# Fitting an antibody to the N-terminal B12-binding domain of methionine synthase

This site on the B12-binding N-terminal domain of human methionine synthase mixes hydrophobic side chains with acids and lysines on a mostly helical surface. A binder has to cover the greasy patches while accommodating the charges beside them. All structures and binding effects here are computed rather than measured.

Target: QTDEWRNGPVEERLEYALVKGIEKHIIEDTEEARLNQKKYPRPLNIIEGPLMNGMKIVGDLFGAGKMFLPQVIKSARVMKKAVGHLIPFMEKEREETR

Starting antibody Fv: VH: EVQLVESGGGLVKPGGSLRLSCAASGFTFGQYTMHWVRQTPEKRLEWVATINQDGSEKYFPDSVKGRFTISRDNAKNSLYLQMNSLRAEDTAVYYCARARFGLFSPYDGIMDVWGQGTTVTVSS VL: DIVMTQTPLSLSVTPGQPASISCKSSQRLVNSEGIDQLNWYLQKPGQSPQLLIYYAVVRASGVPDRFSGSGSGTDFTLKISRVEAEDVGVYYCMQGLQLPFTFGGGTKVEIK

Co-folded model of the target and the binder:
Amino acid sequence: QTDEWRNGPVEERLEYALVKGIEKHIIEDTEEARLNQKKYPRPLNIIEGPLMNGMKIVGDLFGAGKMFLPQVIKSARVMKKAVGHLIPFMEKEREETR
Amino acid sequence: EVQLVESGGGLVKPGGSLRLSCAASGFTFGQYTMHWVRQTPEKRLEWVATINQDGSEKYFPDSVKGRFTISRDNAKNSLYLQMNSLRAEDTAVYYCARARFGLFSPYDGIMDVWGQGTTVTVSS
Amino acid sequence: DIVMTQTPLSLSVTPGQPASISCKSSQRLVNSEGIDQLNWYLQKPGQSPQLLIYYAVVRASGVPDRFSGSGSGTDFTLKISRVEAEDVGVYYCMQGLQLPFTFGGGTKVEIK
Repeated sequence: QTDEWRNGPVEERLEYALVKGIEKHIIEDTEEARLNQKKYPRPLNIIEGPLMNGMKIVGDLFGAGKMFLPQVIKSARVMKKAVGHLIPFMEKEREETR
Repeated sequence: EVQLVESGGGLVKPGGSLRLSCAASGFTFGQYTMHWVRQTPEKRLEWVATINQDGSEKYFPDSVKGRFTISRDNAKNSLYLQMNSLRAEDTAVYYCARARFGLFSPYDGIMDVWGQGTTVTVSS
Repeated sequence: DIVMTQTPLSLSVTPGQPASISCKSSQRLVNSEGIDQLNWYLQKPGQSPQLLIYYAVVRASGVPDRFSGSGSGTDFTLKISRVEAEDVGVYYCMQGLQLPFTFGGGTKVEIK
């Protein structure tokens, strides 16, 4: 029930979930990162930081033939879900800085 | 500015004891598995200890098992290595290192941040 | 213990030319998920080691793309496509498959 990776920092939990294709906690963890405004003052910082880092790991493994397309598709779904959670906050930011 | 700073190295006679410290800053220390790795005068790297996030799991190679103890104080962001019954072959630069968690096993030995090292010399 | 053997022991490279470092393990490093538990570290002169590559092929954050890792099983290679002056130092492979974690003996890379 409690996995050791859940005890790690949010950035590594996001990367783990992206690599393993785990959707269960991705919204919760993305929101945790968003609420740390000292580290991630803008929602885009989370996308360009830990989320992209996770997808870079997927890309390296896939490009080297160490990860296969079914797993890559699961990873992409997790990424889409994380980004989808951030979109409303990015739209609010655009309106407030217009 | 993730930083690890080792201290406590020095000269000690065979059979003696020494306690190394590693001060962590710039990250949430209690969320990371930590390692000690030493570099001999011949520049060989040797893993010497691992401790998980809450200190409930500790691992050592046979060369130091029973002589070295690893501990942490998460409230002080500090990692420790207690070295007893020191031998000449323990002479090395000792690094603390932060683990990246294992994506495919609990302990992959992926060490993404290293300190500057502290020198231990064991000599008559 | 898994023995890690690096070749060559040292390598002198003209700037801008490629470099290749071999690491062989005494046992296969692939885990049950098909991932090779092989890491590469660089120790620049006067510095502590820094992570370059993990899982044989994944570049660590901030590592330039001129560095690449390859190989599987027991045979692994680190390549530098175009060596720069900042790449000098000692390169170590390391297996993370089983305890005790073990390192190769190192490969010194220098500019000639």

Numbering is sequential along each chain. Binder residues are labelled heavy or light, and the rest belong to the target. Each mutant is built on and compared with the reference, the best design so far.

Initially, heavy F101, L103 and F104 in CDR-H3 cover a patch including Y16, V19, I57 and L61. Around it, heavy R100 pairs with E15, light E33 with K20, and light D36 with K66.

## The hydrophobic patch and its borders

The first mutant combines heavy F101H and F104Y with light Y55D and R59Y, and is predicted to be a large regression from the reference. Originally, heavy F101 lies against E12 and Y16, heavy F104 meets K20 and L61, and light R59 makes backbone hydrogen bonds to K56 and D60. The mutant cannot be placed reliably on the target, so no particular mutation or lost contact can be blamed.

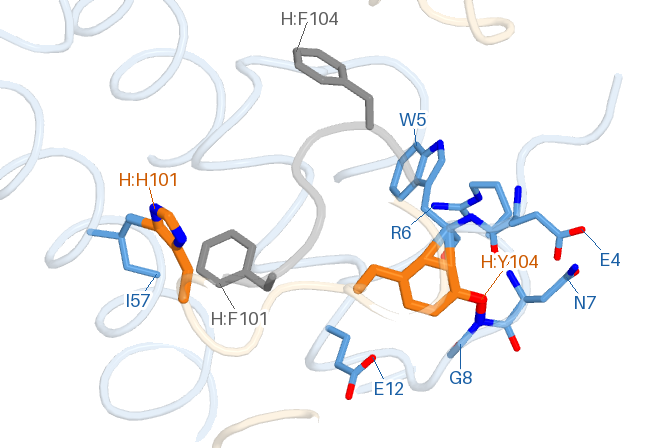
Heavy F104Y and F101H near target E4, W5, E12 and I57, with the old binder overlaid on the new pose (old side chains gray, new orange, target blue). Dashes in these pictures mark polar contacts in a single prediction; the description keeps to bonds found in a majority of the models.

The short version for heavy Q31D with Y32W: binding is expected to worsen. Heavy D31 still rests on G8 and P9, and the larger ring of heavy W32 extends from P9 to E12. Heavy R100 gains a salt bridge to E12, while heavy F101 gains G8 but leaves Y16. The new contacts may not repay that loss of aromatic packing.

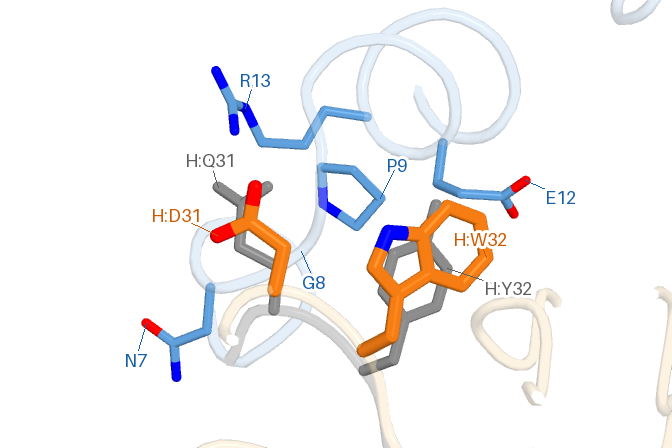
Heavy Q31D and Y32W beside target G8, P9 and E12.

Evaluated alone, light V58I is predicted to bind more weakly than the reference. Isoleucine keeps valine's contacts with I57 and L61 but loses D60. Heavy F101 also leaves Y16 and heavy L103 leaves V19, suggesting that the extra carbon shifts how the antibody sits.

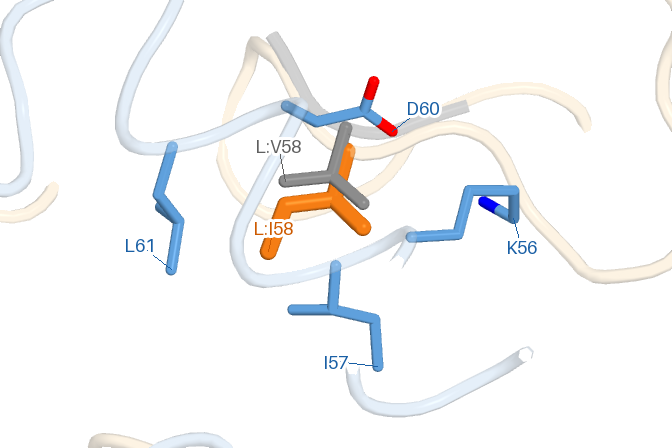
Light V58I beside target I57, D60 and L61.

## The N-terminal edge

Predicted affinity after heavy Q53R and E57K stands above that of the reference, and both are carried forward. Where glutamine only grazes N7, heavy R53 lies against it and forms a salt bridge with E4. Heavy K57 has no stable contact, while light I35 gains L61. Positive charge plausibly suits this acidic edge, though neither mutation is tested alone.

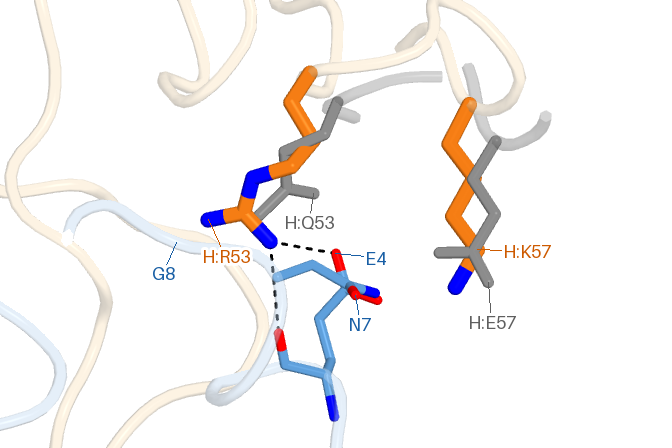
Heavy Q53R and E57K with target E4, N7 and G8.

With heavy F101L introduced, modelled affinity rises slightly, making this the new reference. Leucine retains the packing against W5, E12 and Y16 and the backbone hydrogen bond to E12. It gives up E4, and light R59 loses its bond to D60. A smaller hydrophobe seems sufficient, but the contacts do not explain the gain.

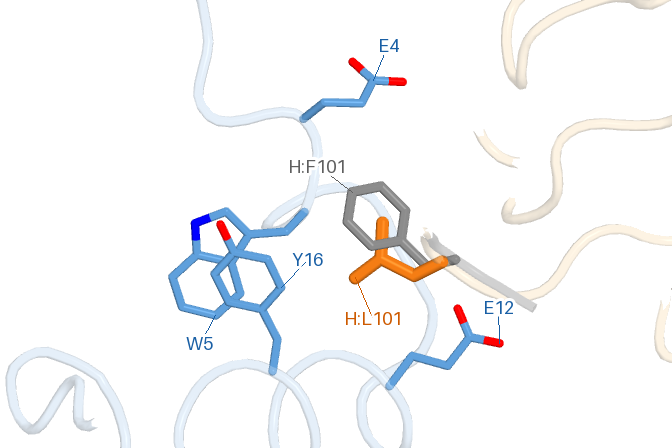
Heavy F101L among target E4, W5, E12 and Y16.

Heavy Q31D, now alone, is a predicted regression. Aspartate keeps P9 but loses G8, while heavy R53 gains hydrogen bonds to the backbone of E4 and N7. The earlier aspartate mutant keeps G8 and also fares worse, so a more consistent explanation may be that negative charge is unwelcome near this acidic region.

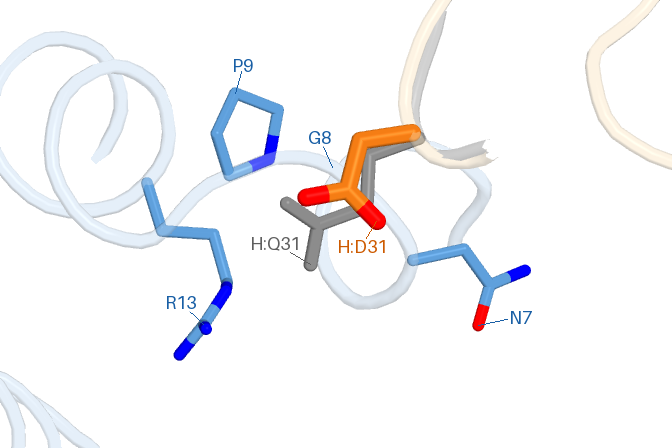
Heavy Q31D beside target N7, G8, P9 and R13.

## Around E12 and the helical face

The short version for heavy G109S and D112N with light V58I and Q98E: better predicted binding, so all four enter the reference. Heavy D112 sits close to the like charge of E12, and neutral asparagine plausibly relieves that repulsion. Heavy 109 and light 98 have no persistent contact before or after. Light I58 holds D60 and L61 but loses I57, heavy L103 loses V19, and light I35 loses L61 and K66. No single mutation can take the credit, and light V58I, unfavorable alone earlier, may just be a passenger.

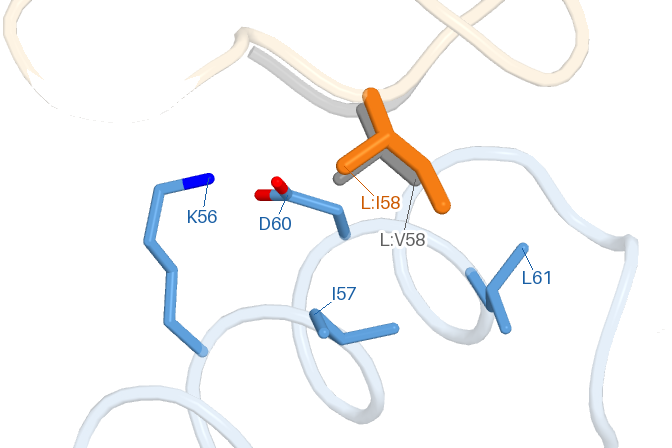
Light V58I with target K56, I57, D60 and L61.

Evaluated together, heavy L101P, L103F and D108G with light Q37Y give far weaker predicted binding. Heavy P101 retains packing against E12 but loses W5, Y16 and the backbone hydrogen bond, consistent with proline's constrained ring and missing amide hydrogen. Heavy F103 adds E15 and V19, while neighboring heavy F104 loses V19 and K20, perhaps through crowding. The other mutated positions make no lasting contact, though they could affect loop shape.

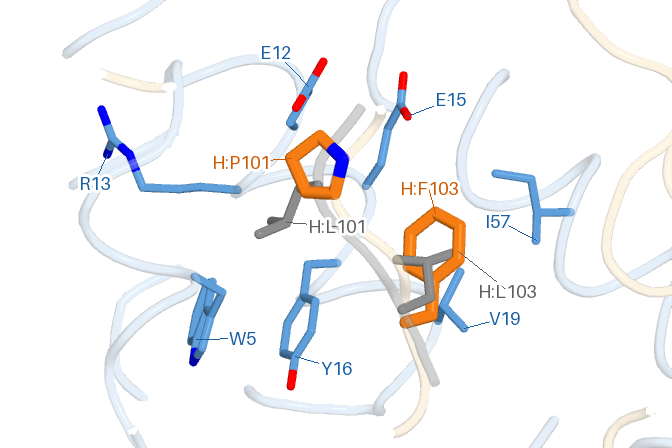
Heavy L103F and L101P among target W5, E12, E15, Y16, V19 and I57.

## The loops facing the N-terminus

Computed affinity after heavy R53N and M111I stands about level with the reference, which is retained. In that reference, heavy R53 lies against N7 and G8 without its earlier salt bridge. Asparagine instead hydrogen-bonds to the N7 backbone, and heavy K57 pairs with E4, possibly compensating. Heavy 111 has no stable target contact either way.

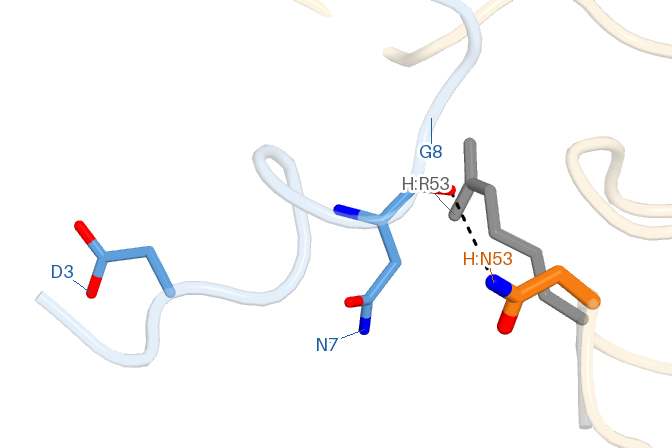
Heavy R53N beside target D3, N7 and G8.

With heavy T33S and P106Q introduced, predicted affinity holds roughly steady, and neither is kept. Heavy 33 has no settled partner, and heavy 106 only brushes Q1 before and after. Heavy S105 gains a backbone hydrogen bond to Q1 as heavy R53 loses G8. These peripheral changes appear to matter little.

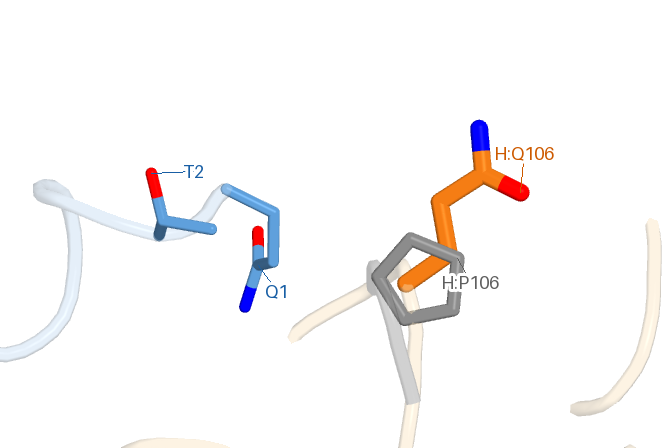
Heavy P106Q near target Q1 and T2.

## W5, Y16 and their surroundings

The reversion heavy L101F brings essentially no predicted change, so leucine stays. Phenylalanine covers the same W5, E12 and Y16 and keeps the backbone bond. Light R59 regains its bond to D60, and heavy R53 loses G8. Leucine's earlier slight advantage does not show in this background.

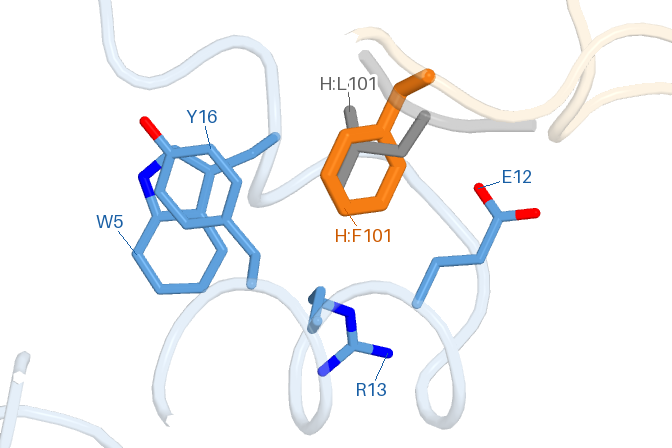
Heavy L101F among target W5, E12, R13 and Y16.

The short version for heavy F29L, R53Q and L101F with light E98Q: little change is expected, and the reference stands. Heavy Q53 only skims E4, N7 and G8, but heavy K57 again pairs with E4. Heavy F101 trades packing on E12 for E4 while keeping its backbone bond. Heavy L103 regains V19, and light R59 loses its bond to K56, so gains and losses may cancel. Heavy 29 and light 98 make no regular contact.

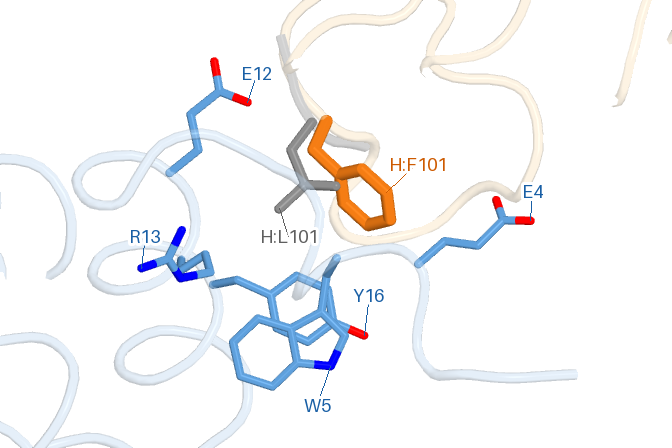
Heavy L101F with target E4, W5, E12 and Y16.

Evaluated as a set, heavy Q31H, L103D, F104W and Y107T yield a mutant predicted to bind far more weakly. In the reference, heavy L103 covers Y16 and I57, and heavy F104 covers V19, K20 and L61. Burying aspartate there would probably be costly, and tryptophan may not fit. With no trustworthy pose for the mutant, these remain chemical guesses.

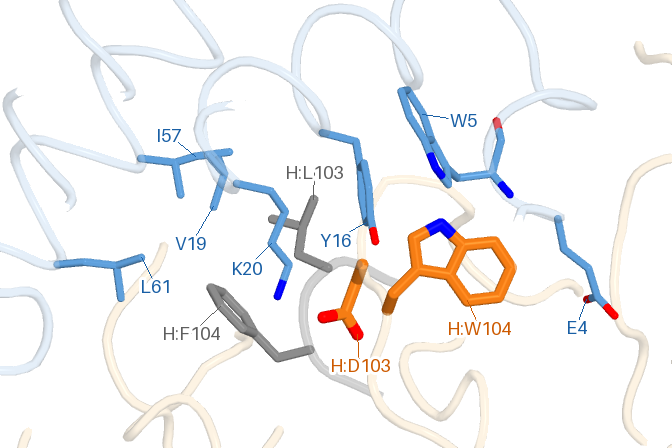
Heavy F104W and L103D with target Y16, V19, K20, I57 and L61.

Predicted affinity after heavy R53Y stands about level with the reference, so arginine stays. Tyrosine exchanges G8 for E4 and adds a hydrogen bond to its contact with N7. E4 also gains a hydrogen bond from heavy N52 and a salt bridge from heavy K57. This edge seems to accept several comparable arrangements.

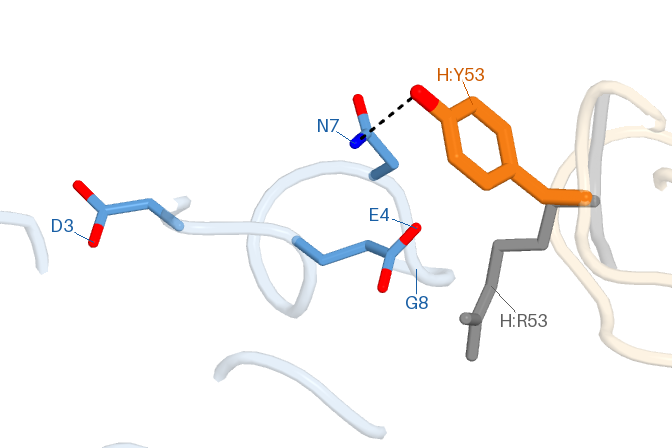
Heavy R53Y beside target D3, E4, N7 and G8.

## The whole interface

The best design carries heavy Q53R, E57K, F101L, G109S and D112N with light V58I and Q98E. It is predicted to bind far better than the start, and its interface is modelled with confidence.

Final design: VH: EVQLVESGGGLVKPGGSLRLSCAASGFTFGQYTMHWVRQTPEKRLEWVATINRDGSKKYFPDSVKGRFTISRDNAKNSLYLQMNSLRAEDTAVYYCARARLGLFSPYDSIMNVWGQGTTVTVSS VL: DIVMTQTPLSLSVTPGQPASISCKSSQRLVNSEGIDQLNWYLQKPGQSPQLLIYYAVIRASGVPDRFSGSGSGTDFTLKISRVEAEDVGVYYCMQGLELPFTFGGGTKVEIK

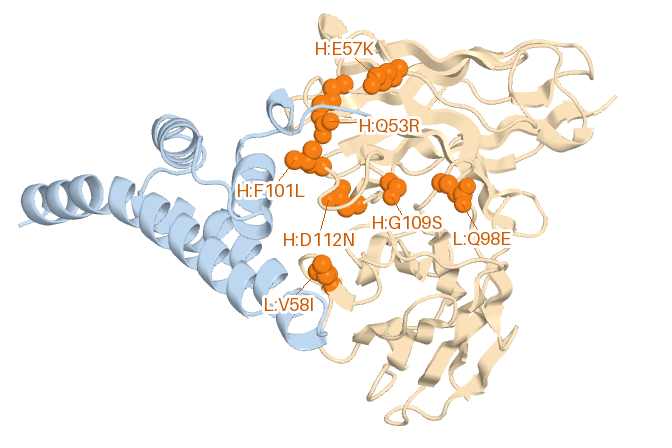
The final complex, with the target pale blue, the binder pale orange and side chains that differ from the start as orange spheres.

The predictions favor a hydrophobic CDR-H3 center. Heavy 101 takes leucine or phenylalanine against W5 and Y16, with its backbone bonded to E12. Leucine at heavy 103 covers Y16 and I57, and phenylalanine at heavy 104 covers V19, K20 and L61. Around them, the favored design keeps heavy R100 opposite E15, light E33 opposite K20 and light D36 opposite K66. Aliphatic side chains at light 57 and 58 meet A64 and L61, and heavy Q31 and Y32 rest on P9.

Toward E4 and E12, the predictions lean to neutral or positive residues, including lysine at heavy 57 and asparagine at heavy 112, although both arrive with other mutations. With that lysine present, heavy 53 tolerates varied polar side chains. The predictions argue against aspartate at heavy 31 and, on the evidence of combined mutants only, against bringing proline, charge, polarity or extra bulk into the hydrophobic center.